Single edits to a minibinder against a Nevskiales nucleotidyltransferase

The starting design is a 78-residue, arginine-rich minibinder with no reliably predicted position on its target, a nucleotidyltransferase from Nevskiales. All structures and binding effects described here are computed, not measured.

Target sequence: MGKRAIGFQREIVAEAARLICEERLTDYRLAKQKAAERLGLSARSQMPENALIHEAVIEYQRLFGGAEYAEHLQALRRTAVRAMKLLAEFTPRLVGATVTGATTDAHLVRLHGFADKPEMLDMFLQNRNIPYETSDRRYRYPDGRIDDVPTCEFLAGEIGVEIAMFPVEDLRRAPLSPHDGLPMKRLTLEQAERLAEEPIDIAS

Starting binder sequence: NRRAFIFQIRRNLVRLRRARNGYQIRFYYRYILRQIRRYAERNGIDVDFDDFDFDSLEDRDAESALRRLRRLLRRVLR

Computed backbone of the complex, before any changes:
Amino acid sequence: MGKRAIGFQREIVAEAARLICEERLTDYRLAKQKAAERLGLSARSQMPENALIHEAVIEYQRLFGGAEYAEHLQALRRTAVRAMKLLAEFTPRLVGATVTGATTDAHLVRLHGFADKPEMLDMFLQNRNIPYETSDRRYRYPDGRIDDVPTCEFLAGEIGVEIAMFPVEDLRRAPLSPHDGLPMKRLTLEQAERLAEEPIDIAS
Amino acid sequence: NRRAFIFQIRRNLVRLRRARNGYQIRFYYRYILRQIRRYAERNGIDVDFDDFDFDSLEDRDAESALRRLRRLLRRVLR
């Protein structure tokens, strides 16, 4: 019985976090696969949990990202606040890496919005002549429900803003985070404003 | 119709020309391509838009992206 299995997991986690932060792989599943391949461990069926990768990315950026990481994260948070003010009629909530600090040089803010019909966001953007793309994103809920939720993405300067449009009744029912399997933390505008004013924790 | 299309396309071409990173270049290229595709479909113009997919560009800088879209526009606008 070897203690190498624990070290093996730690090696994949560290390499995956490095790939995400230094080689700009944003897909955790792909980062884990590539890490395992580079370490000669791809034949194993047990991959580390995404929550470990998420925490390792935050720690990597805190230790090695420096002022550039802090400035970028602050730019994302300030952009999120501006976008949430623009989209106020959709009760926007800030989610994802911009909240947790698990960012890299990625240029995307993620929001949840709420409306009776998702087409209301399309019309809103069209009426303002804002170029946008549409897609969808799959969400899983604590009760086992799985939904494909329509999304719009538009640019706020150099930073992209993705907003997933939920039915109004889902405002009180957050989907699960893909990183830790718990209900996603959804920040209100007021909470996002406070977050955007906080100093970013980096090693000094 | 045609004038409105040209006006909007020119606005978005300016946004693409002023793009500062690869994310902005890809975003505006794909949006402009979609506008051109809709115009061509509405007017019965037959172009293979797969030949103009962003990933088909050898060079993905703003100038190369603009050159490709201008070529497409010449075909669509005659």

Each variant makes one edit to the current lead, which is initially the starting design.

1. Y31W enlarges an aromatic side chain in the binder's second helix. With the starting design unplaced, Y31 has no assignable partners. If we introduce Y31W, what we expect to see is looser binding. The variant also lacks a dependable placement, so contacts cannot explain the decline. Y31 stays.

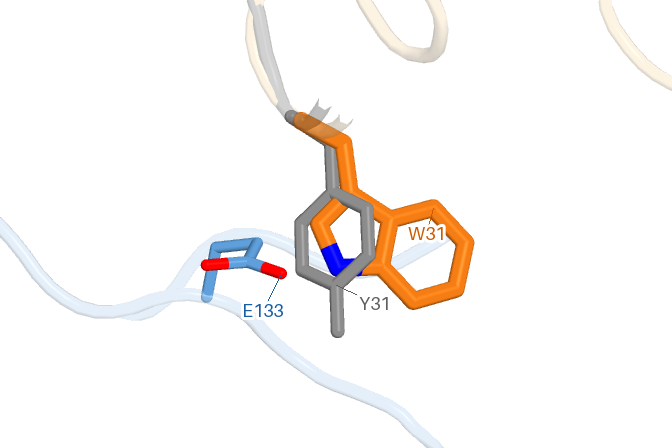
Y31W near target E133, with the old binder overlaid on the new pose, the old side chain in gray, the new in orange and target residues in blue. Dashes in these pictures mark polar contacts in a single prediction; a bond that most other predictions lack is treated as absent in the text.

2. N1R puts a positively charged side chain on the binder's first residue, a loop position with no established contacts. The prediction for the binder is that N1R makes it bind the target about as before. Its position remains uncertain, and extra charge at this end seems to offer little. The edit is dropped.

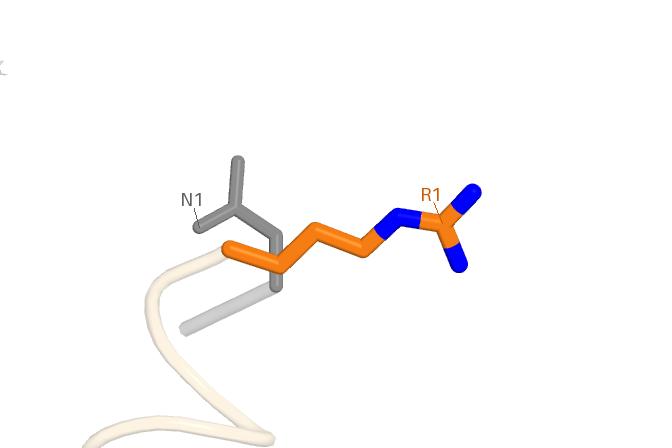
N1R, with no target residue near enough to be drawn.

3. R20V replaces an arginine, whose partners are unknown, with a small branched residue in the loop before helix 2. By computation, R20V likely leaves complex formation unaffected. No clear binding mode emerges, though the result suggests that the charge is dispensable at this stage. The current lead is unchanged.

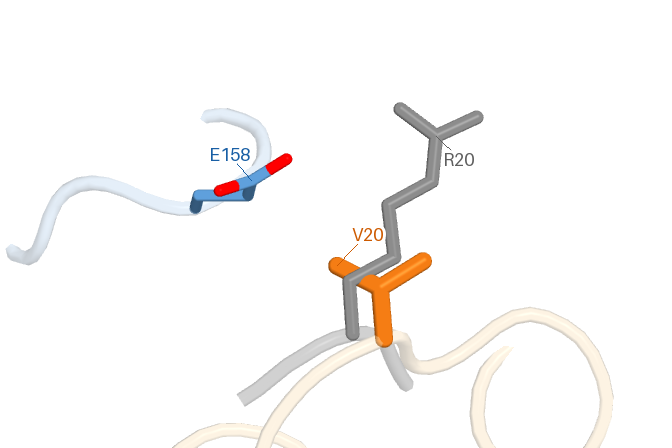
R20V beside target E158.

4. R20P exchanges the same loop arginine for proline. The model says R20P weakens the interface with the target. There are still no trustworthy contacts to compare. Since valine is tolerated, the cost may come from proline's restricted backbone more than from the missing charge. R20 stays.

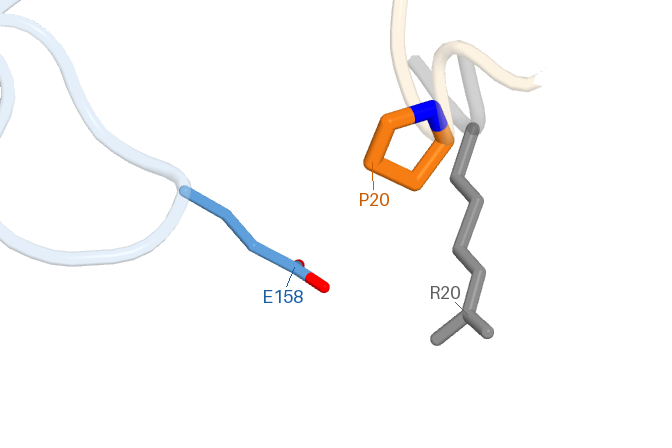
R20P beside target E158, with the old binder overlaid on the new pose.

5. Y23Q trades an aromatic ring early in helix 2, as yet without defined partners, for a flexible amide. Predicted binding by the Y23Q variant trails that of the current lead. Neither design docks convincingly, so the cause is unresolved, and the edit is set aside.

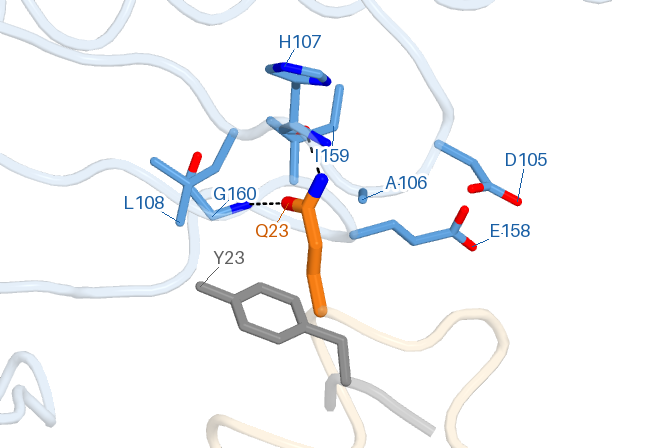
Y23Q among target residues D105 to L108 and E158 to G160.

6. F27M swaps a helix 2 phenylalanine, also without assignable contacts, for methionine. If we introduce F27M, the expected result is looser binding. The variant remains unplaced, but methionine is also hydrophobic, so the flat, rigid shape of the ring may matter. F27 stays.

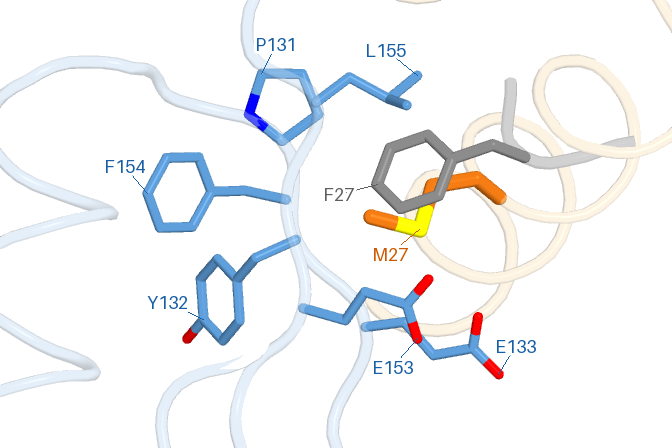
F27M with target residues P131 to E133 and E153 to L155.

7. N21S shortens the loop residue just before helix 2, where the asparagine has no known partners. The prediction for the binder is that N21S makes it bind the target better. The design now takes a defined position, with helix 2 against the target strands carrying E133 and E153 to L155. S21 itself makes no persistent contact, so the benefit may be indirect, perhaps through serine's ability to cap the start of a helix. This variant becomes the current lead.

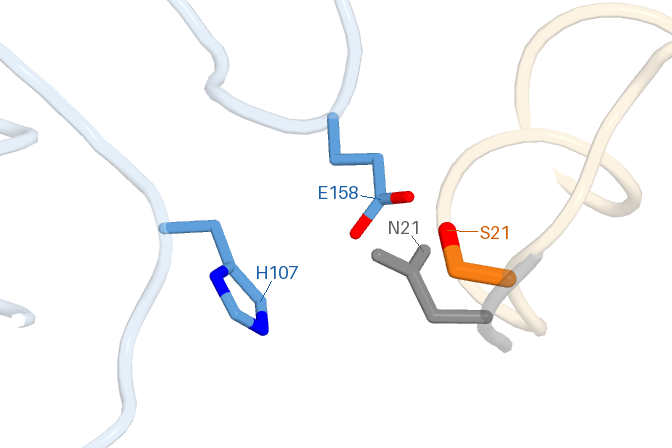
N21S with target H107 and E158.

8. Y28W enlarges a helix 2 tyrosine that rests against target P131 and L155. By computation, Y28W likely disfavors complex formation. The binder loses its defined position, possibly because the larger indole does not fit where the single ring lies. Y28 stays.

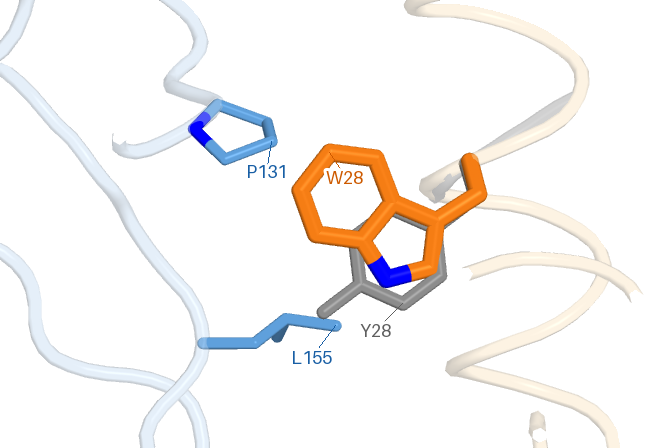
Y28W with target P131 and L155, the variant superimposed on the earlier design's pose.

9. Y31W is now made in the design carrying S21, where Y31 lies against target P131 and Y132. The model says Y31W greatly weakens the interface with the target, and the variant can no longer be placed reliably. Tryptophan does worse in both backgrounds, which suggests that this patch suits the size of tyrosine. The edit is dropped.

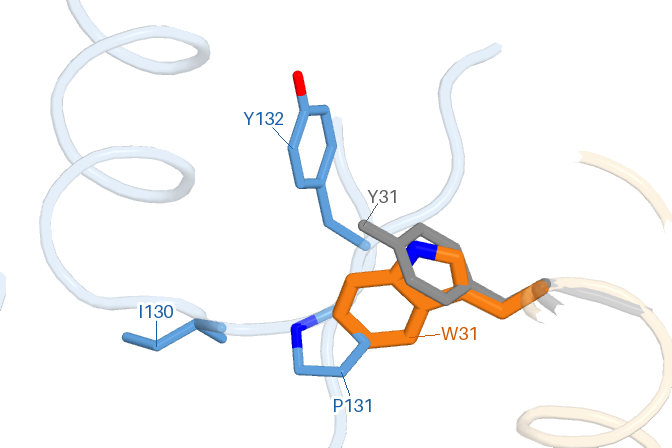
Y31W with target I130, P131 and Y132, the variant superimposed on the earlier design's pose.

10. F27S puts a small polar residue in place of the ring that contacts target P131, Y132, E133, E153, F154 and L155. Predicted binding by the F27S variant falls far behind that of the current lead. No dependable binding mode remains. The phenyl ring spans neighboring target strands and probably serves as a hydrophobic anchor, which serine cannot supply and methionine imitates poorly. F27 stays.

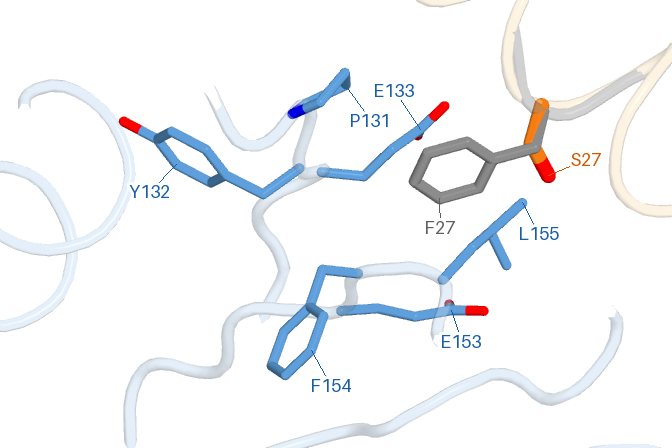
F27S with target P131 to E133 and E153 to L155, the variant superimposed on the earlier design's pose.

11. Y23N puts a short amide in place of a tyrosine that touches target H107, L155 and G160 and hydrogen-bonds to target E153. If we introduce Y23N, we expect to see tighter binding. N23 sits against target G160 and hydrogen-bonds to its backbone. Binder S21 now meets target E158 and bonds to its backbone, while binder R26 gains a salt bridge with target E153. In exchange, binder R15 loses its contacts with target N129 and P131, and binder Y28 also leaves P131. The compact asparagine may let this end of the helix settle closer and free the target's E153 for an arginine. Glutamine may be too long for this, although it was tried before N21S. Y23N joins N21S in the current lead.

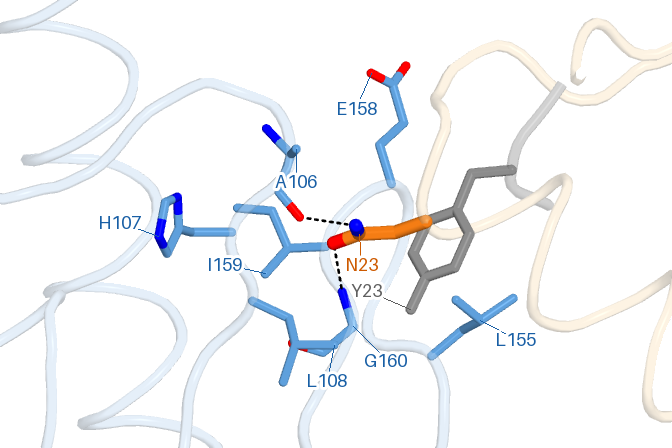
Y23N among target A106 to L108, L155 and E158 to G160.

12. R30Q neutralizes a helix 2 arginine that forms a salt bridge with target E153. By computation, R30Q likely disfavors complex formation, and by a wide margin. The variant has no settled position on the target. Glutamine is shorter and uncharged, so the lost ion pair is a plausible cause, and binder R26 apparently cannot compensate. R30 stays.

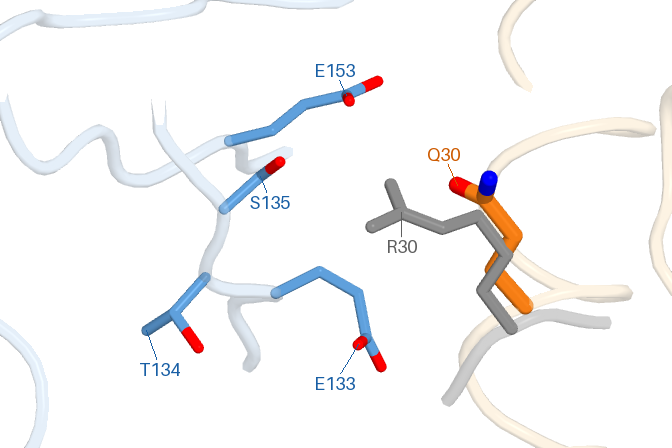
R30Q with target E133, T134, S135 and E153.

13. R20K keeps the positive charge at a loop position where arginine lies along target E158 and forms a salt bridge with it. The model says R20K leaves the interface about as strong as before. K20 still touches the glutamate but makes no salt bridge. As with the earlier valine, this suggests that the ion pair contributes little. The current lead keeps R20.

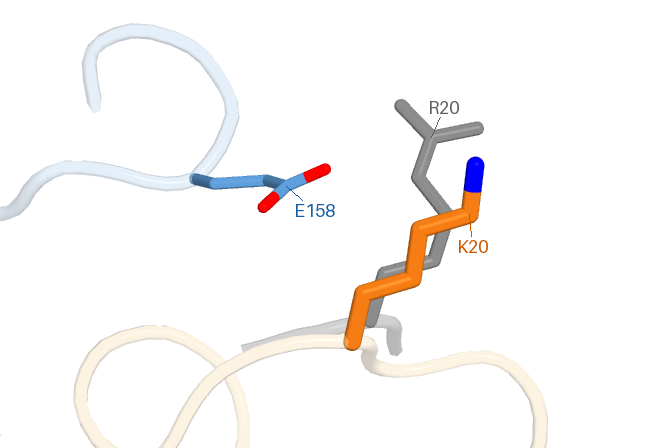
R20K beside target E158.

14. G22Y adds an aromatic side chain at the start of helix 2, where glycine has no lasting contact with the target. Predicted binding by the G22Y variant far surpasses that of the current lead. Y22 lies against target R24, D105 and A106, and binder N23 gains a hydrogen bond to the backbone of target H107. The ring probably helps by covering unused target surface, and replacing glycine may also steady the helix. G22Y is carried forward.

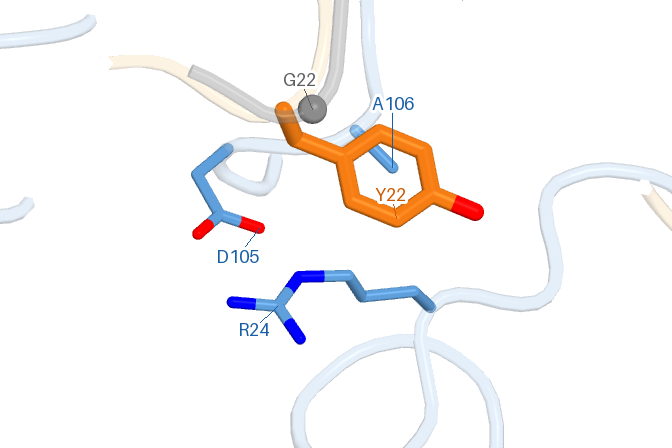
G22Y with target R24, D105 and A106.

15. V14R places a long, charged side chain in helix 1, where valine makes no consistent target contact. If we introduce V14R, we expect binding to hold steady. R14 finds no regular partner either, presumably because this position lies outside the interface. The edit is not kept.

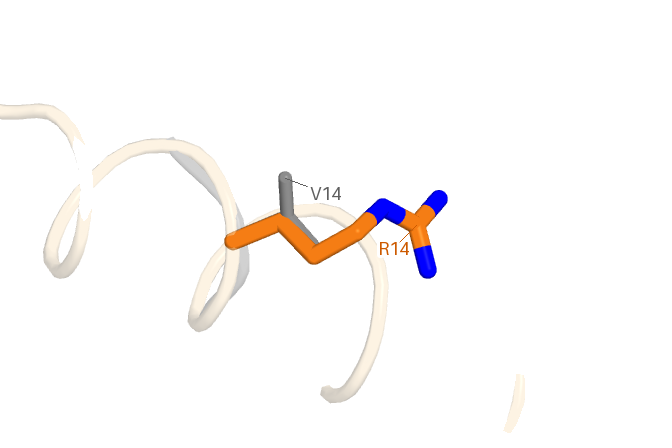
V14R, with no target residue near enough to be drawn.

16. F27Y adds a hydroxyl to the ring seated on target P131 to E133 and E153 to L155. The prediction for the binder is that F27Y makes it bind the target worse. Y27 hydrogen-bonds to the backbone of target P131 and Y132 but no longer nestles against P131 or F154, and binder Y31 also loses its contact with P131. The hydroxyl may shift the ring, and the new bonds seem not to repay the lost packing and the cost of burying a polar group. F27 stays.

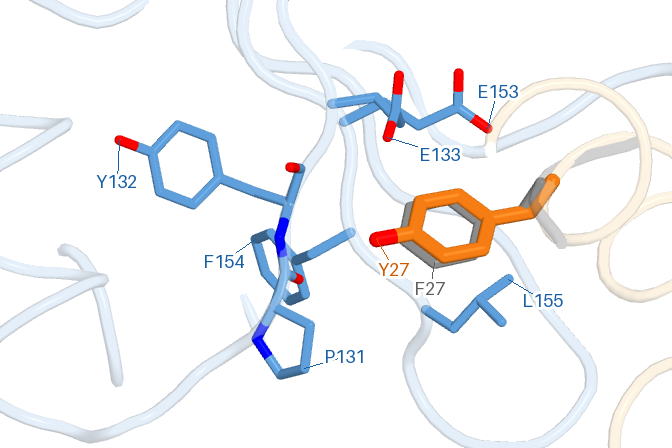
F27Y with target P131 to E133 and E153 to L155.

The best design overall is N21S+G22Y+Y23N. It is predicted to bind far better than the starting design, with a confidently modelled interface.

Final binder sequence: NRRAFIFQIRRNLVRLRRARSYNQIRFYYRYILRQIRRYAERNGIDVDFDDFDFDSLEDRDAESALRRLRRLLRRVLR

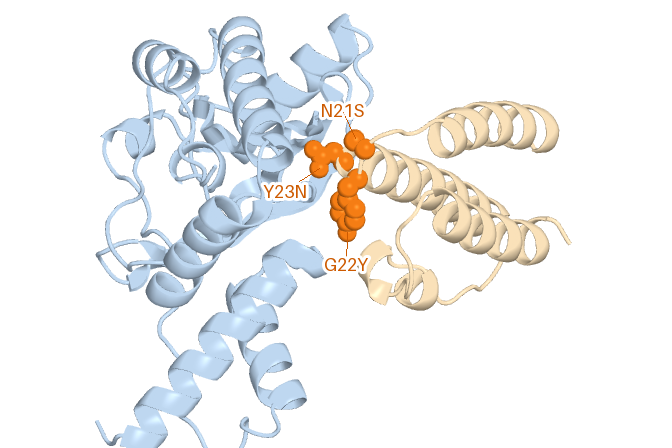
The final complex, with the target in pale blue, the binder in pale orange and the side chains of N21S+G22Y+Y23N as orange spheres.

For this target, the predictions favor an interface carried by helix 2 and the loop before it. At its center they prefer phenylalanine at binder position 27, spanning target P131 to E133 and E153 to L155. Tyrosines flank it, with binder Y28 on target L155 and binder Y31 on target P131 and E133. Arginines meet the acidic residues alongside: binder R26 and R30 pair with target E153, and binder R34 with target E133. Of these arginines, only R30 is tested by an edit.

At the start of the helix, the predictions favor serine at binder position 21, tyrosine at 22 to cover target R24, D105 and A106, and asparagine at 23. Polar side chains here face the target's loop backbone, with binder S21 bonding to target E158, binder N23 to target H107 and G160, and the unedited binder Q24 to target G157.

Binder positions 1 and 14 tolerate arginine, and position 20 tolerates valine or lysine, all without predicted gain. The predictions argue against proline at 20, glutamine at 23 (in the starting background), methionine, serine or tyrosine at 27, tryptophan at 28 or 31, and neutral glutamine at 30.